Client: The target is UPF0102 protein AMED_1967, from Actinomycetes, and the binder is an 86-residue minibinder.

Target sequence: MTGTDELARHRRDLGAWGEDIALGYLRDRGLVLLARNWRCREGELDLVFTDRTRIIVCEVKTRSGTEFGLPTETVTEEKAGRVRRAAQRWLREFRLGWCSVRYDVVTILAEPGTRPRLQHIEAAF

Starting binder sequence: NKKYKKKIRNKHLQKLLELMKNLGPKEFREAYETIDAMEDVISEDDFDVLMDGLDDTLEAKEDGDNSKYEKYDAFVMLKAYGMLRQ

Predicted structure:
């Protein structure tokens, strides 16, 4: 395993860990998970939830506390477009074209020696 | 007329949503009866989606698969809420 491969695997592991944290947080608030890491031609959806009245697509951003100085990352317009298109395809596949969709972001900062810091931004895009 | 059918539909959708909150054997039976009572006031596609969803919910419960049960239960409720907003 090269150093580049090791770094890529570490980032994937951090991402998966962050998604687990976000999943637990959202489930504790009564949301029901419908899909995780759902892929289609248009893109990928990290977490798809429902509050039983609408669909909530949640994108998860995870950073290490050793990345000091990085601003709170927002979803770019290009990424938002891919997520919205993927969500519409998901709705079509599951025959939920009537449902409104809210697009959320959860950011997770892993800080040494403390609990992870989580920020949930409803209707982020 | 359309207003009368929508009133009947909405009454049954609200009952279905209440039943879905706690599905024991009696509530499953009543949920099936409630969907069946809507047959003439909703589209065939909507009828099939609700029935298939309730079937999937029951199957997941019988299998002891809580994750699938929670998912399918929420799906039926989501569909019913979507219909109420039409």

Where does the binder sit?

Consultant: Its helix 4 lies across target strand residues V32, L34 and I55 and two target loops, one around R52 and one around L96. The structures and every verdict on binding here come from computation, not experiment.

Client: Each step makes one substitution in the best design so far, the incumbent. What does L78I do?

Consultant: Binder L78, on helix 4, nestles among target R52, T53, R54, I55, L96 and C99, and its backbone hydrogen-bonds to that of R52. Isoleucine is predicted to impair binding severely. No reliable pose emerges, so it is only an inference that branching nearer the backbone fits this pocket poorly.

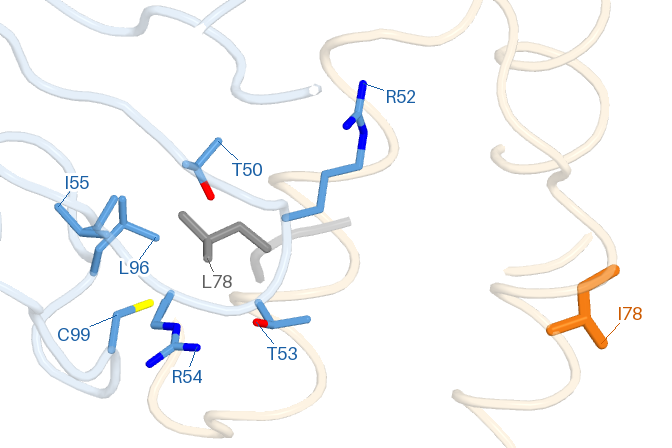
L78I laid onto the earlier pose near target R52, I55 and L96, with the old side chain gray, the new one orange and target residues blue. Only one of the repeated predictions is pictured each time, with dashes for its possible hydrogen bonds; the discussion ignores those that don't recur across predictions.

Client: And L78F?

Consultant: It replaces the same leucine between the two loops, and predicted affinity is far lower. The binder's placement is again uncertain. The ring may be too bulky or too flat for the space.

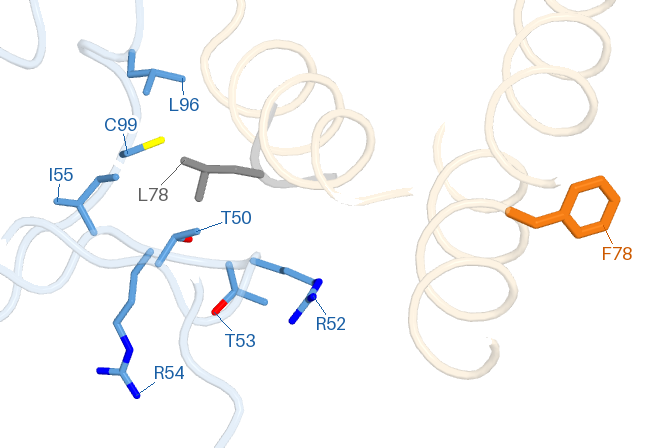
L78F superimposed on the earlier pose, among target R52, I55, L96 and C99.

Client: What about S67D?

Consultant: Binder S67, on helix 4, has no lasting contact with the target. Aspartate is predicted to improve binding greatly, and this variant becomes the incumbent. D67 forms a salt bridge with target R27. Elsewhere, binder D73 gains a salt bridge with target R52, and binder K79 settles against target L96. Pairing opposite charges probably helps seat the helix.

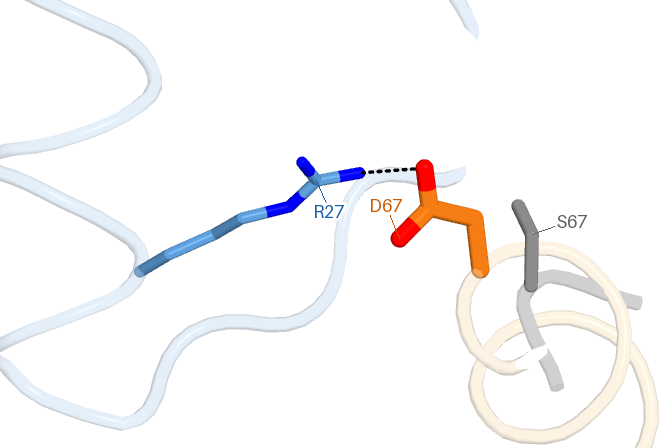
S67D beside target R27.

Client: How does Q14K compare with that?

Consultant: Binder Q14 is on helix 1 and makes no consistent target contact. Predicted affinity is higher with lysine, so it is carried forward. K14 finds no partner on the target either, although binder L78 picks up the backbone hydrogen bond to target R52 seen at the start and loses a contact with target T50. Nothing at position 14 itself explains the gain.

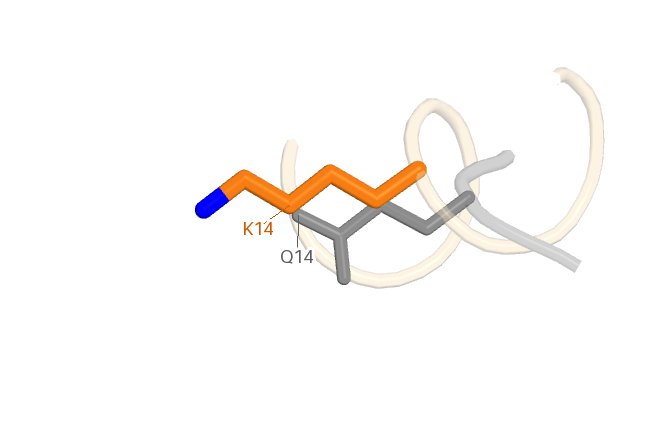
Q14K, with no target residue near enough to draw.

Client: The next step is V49T.

Consultant: Binder V49, on helix 3, rests against target R95. Threonine is predicted to impair binding sharply. It only grazes R95, while binder A74 loses target R52, and binder L78 loses both its backbone hydrogen bond and target I55, gaining T50. Exchanging a methyl for a hydroxyl may weaken packing against the arginine's hydrocarbon stem.

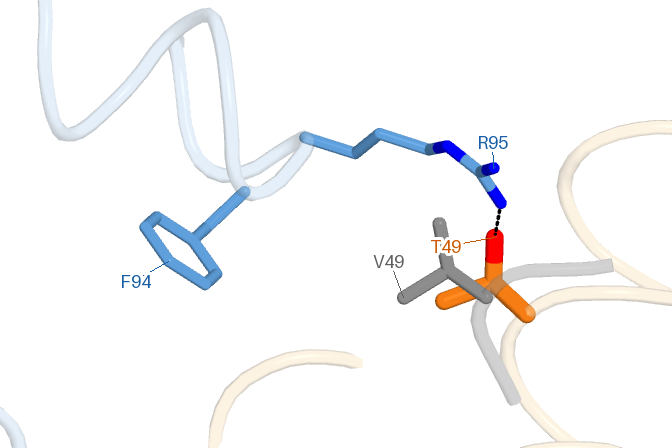
V49T near target F94 and R95.

Client: What happens with D73Q?

Consultant: In the incumbent, binder D73 on helix 4 only brushes target R52, despite the earlier salt bridge. Glutamine is predicted to improve binding and is kept. Q73 hydrogen-bonds to R52, which suggests that reach matters more here than negative charge.

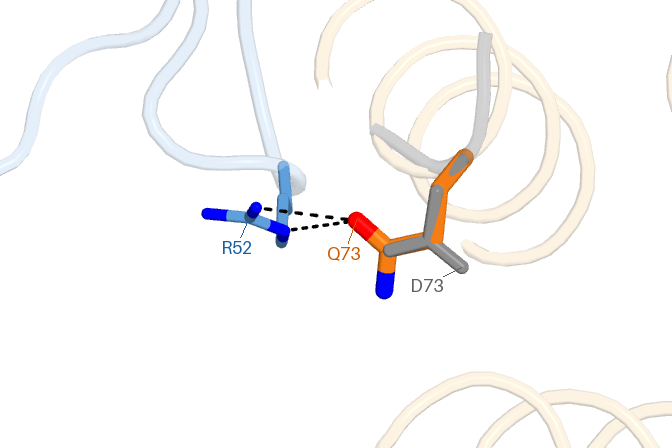
D73Q beside target R52.

Client: And V49T with Q73 in place?

Consultant: Binder V49 still leans on target R95. Predicted affinity is lower with threonine, though the drop is smaller than before. This time T49 both contacts R95 and hydrogen-bonds to it, while binder F75 loses target F94. The added polar bond apparently does not make up for the altered packing.

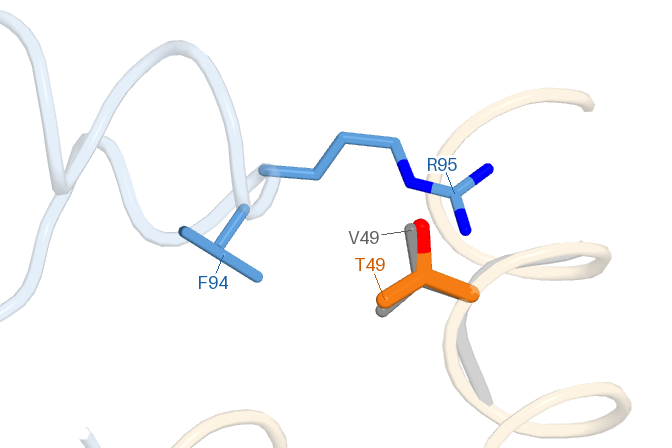
V49T in the Q73 design, with target F94 and R95.

Client: What does K79Q do?

Consultant: Binder K79, on helix 4, hydrogen-bonds to the backbone of target R95 and lies against L96. The substitution is predicted to impair binding. Q79 bonds to the backbone of target F94 instead. Binder D45 loses its salt bridge to target R95, and binder E70 and A74 lose contacts, although binder F75 gains target L34 and W90. The shorter side chain may hold this loop in a less favorable arrangement.

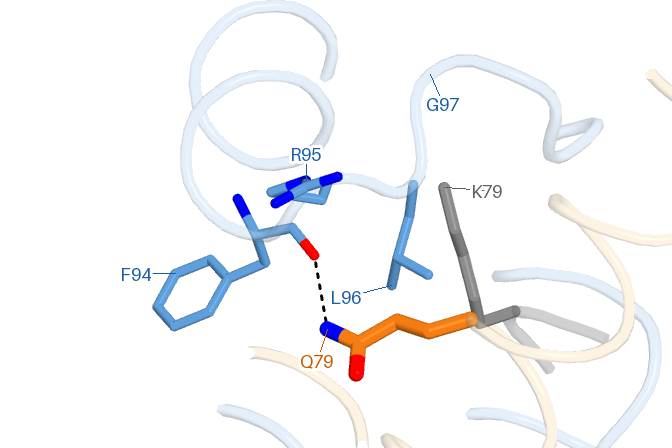
K79Q alongside target F94, R95, L96 and G97.

Client: How about D67P?

Consultant: By now binder D67 makes only glancing contact with target R27. With proline, predicted affinity is much lower. P67 is just as marginal against R27, but binder A74 loses target R52, and binder L78 loses its backbone hydrogen bond and target I55. Proline has neither a charge nor a backbone NH, so lost attraction or a distorted helix could be responsible.

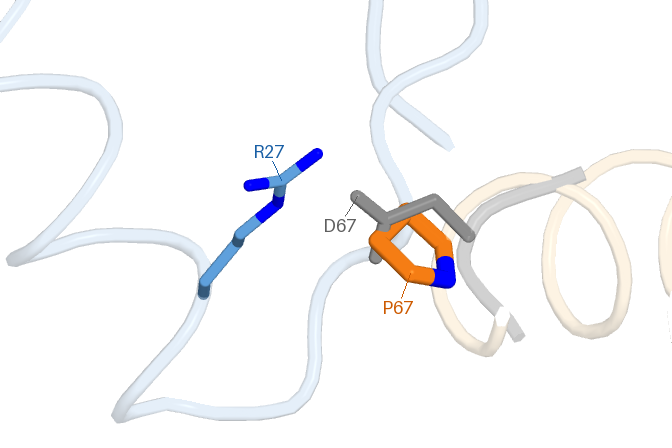
D67P near target R27.

Client: What comes of K71V?

Consultant: Binder K71, on helix 4, lies against target strand residue L34. Valine is predicted to impair binding heavily. It scarcely reaches target V32, L33 and L34, although binder Y81 gains contact with target R52. A short branched side chain probably cannot span the gap to the strand, and valine also suits helices less well.

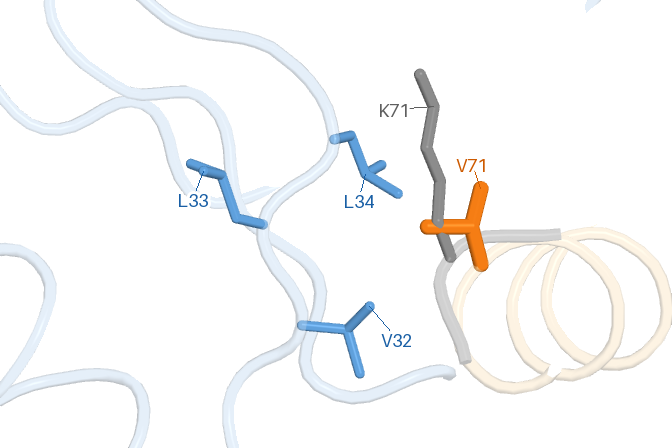
K71V facing target V32, L33 and L34.

Client: And D45W, on helix 3?

Consultant: Binder D45 forms a salt bridge with target R95. Predicted affinity is far lower with tryptophan. W45 rests against R95, but the charge pair is gone, and contact with a large ring seems a poor replacement.

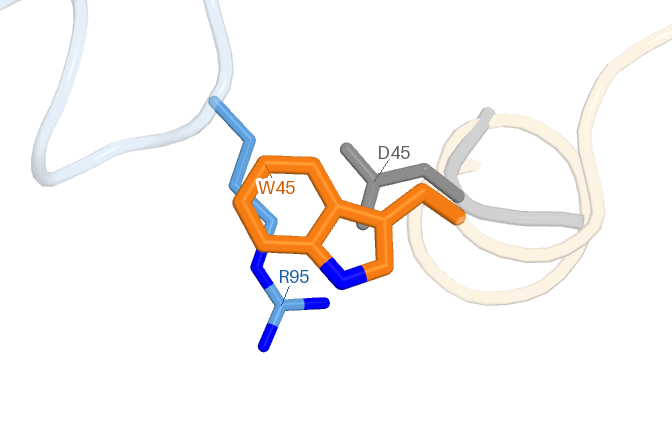
D45W beside target R95.

Client: How does L78F fare in this incumbent?

Consultant: Binder L78 still sits between the target loops and against I55, with its backbone bonded to R52. Phenylalanine is again predicted to impair binding greatly. Here it keeps the same neighbors and the hydrogen bond, so the contacts do not explain the loss. Together with the isoleucine result, this suggests a pocket that selects for shape as well as hydrophobicity.

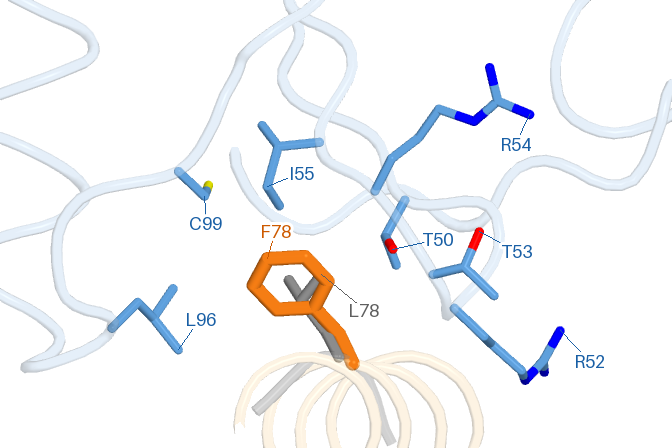
L78F among target R52, T53, I55, L96 and C99.

Client: What about reversing a charge with K79D?

Consultant: Binder K79 holds the backbone of target R95 and touches L96. Predicted affinity is lower with aspartate, which only skims target F94 and L96. Binder D45 loses its salt bridge, and binder L78 its backbone hydrogen bond. Aspartate is probably too short, and it cannot donate a hydrogen bond as lysine does.

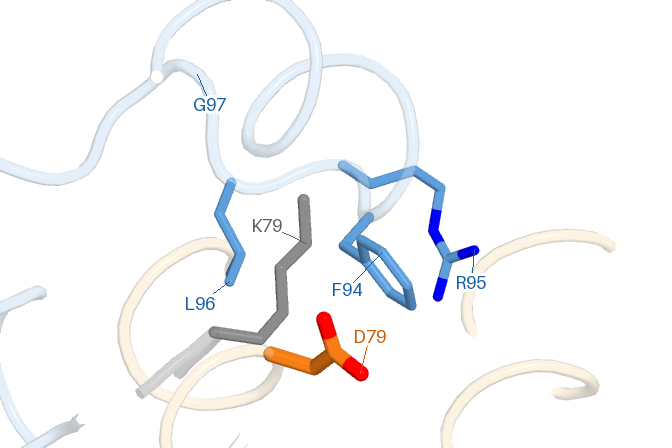
K79D near target F94, R95 and L96.

Client: And V49Q?

Consultant: This replaces the binder valine that sits against target R95, and it is predicted to impair binding strongly. Q49 still touches R95 and hydrogen-bonds to its backbone, while binder K79 loses its own bond to that backbone and its contact with target L96. Glutamine may displace the lysine. With threonine also disfavored, position 49 seems to prefer a compact nonpolar group.

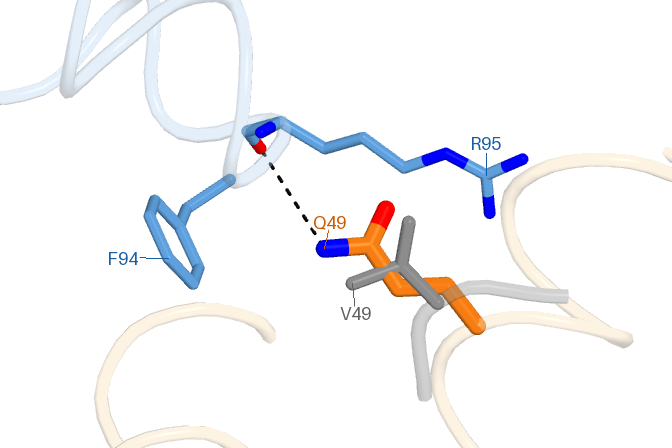
V49Q with target F94 and R95.

Client: What does the K79Y step give?

Consultant: Binder K79 supplies both a bond to the target R95 backbone and contact with L96. Tyrosine leaves predicted affinity much lower. It lies against R95 and L96 without the hydrogen bond, while binder F75 loses target F94 and binder L78 loses its backbone bond. All three replacements for K79 give up the bond to R95, which points to that bond as lysine's likely advantage.

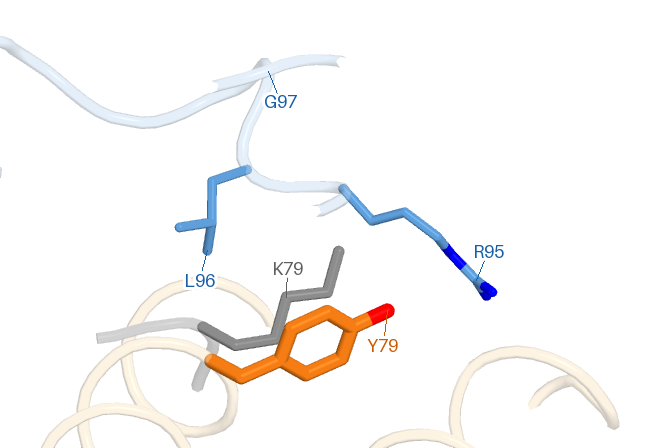
K79Y alongside target R95, L96 and G97.

Client: And Y81P?

Consultant: Binder Y81, late in helix 4, rests on target T53. Proline is predicted to impair binding. P81 contacts target W98 instead. Binder Q73 and F75 gain contacts, but binder V49 loses target R95, A74 loses target R52, and L78 loses its backbone hydrogen bond. Removing the ring and disturbing the helix may both contribute.

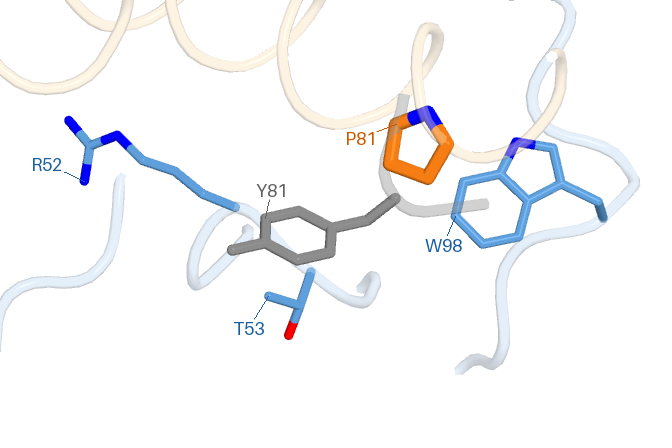
Y81P near target R52, T53 and W98.

Client: Which design ranks highest overall?

Consultant: The one carrying Q14K+S67D+D73Q. Its predicted affinity is far higher than the starting design's, and its interface is modelled with confidence.

Its sequence: NKKYKKKIRNKHLKKLLELMKNLGPKEFREAYETIDAMEDVISEDDFDVLMDGLDDTLEAKEDGDNDKYEKYQAFVMLKAYGMLRQ

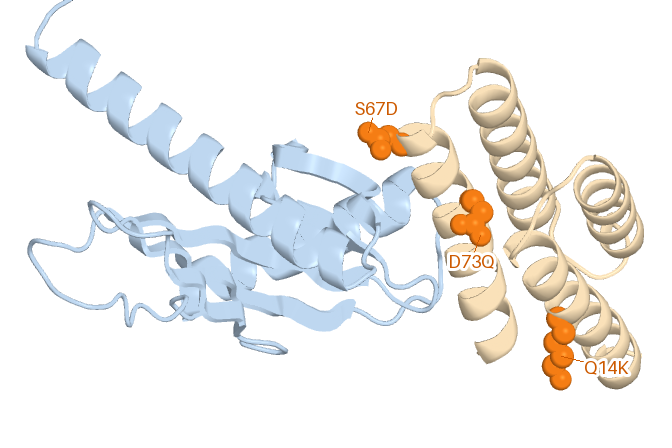
The whole final complex, with the target pale blue, the binder pale orange and the side chains that differ from the start as orange spheres.

Client: So what does this target want from a binder?

Consultant: The predictions favor a helix 4 anchored by leucine at 78, in the pocket formed by target R52 to I55, L96 and C99. Around it, binder E70 and A74 cover target V32, F75 meets target F94 and L96, M77 meets target R52, and R85 meets target W98, though no substitution tests these positions.

They also favor a suitable partner for each of three target arginines: aspartate at binder 67 for R27, glutamine at 73 for R52, and aspartate at 45 with valine at 49 for R95. Long lysines are preferred at binder 71, reaching target L34, and at 79, reaching the target R95 backbone. Tyrosine is preferred to proline at 81, and lysine at 14 is favored for no evident reason.

The predictions disfavor isoleucine or phenylalanine at 78, polar side chains at 49, shortening the interface lysines, proline at 67 or 81, and trading the polar bonds at 45 or 79 for aromatic bulk.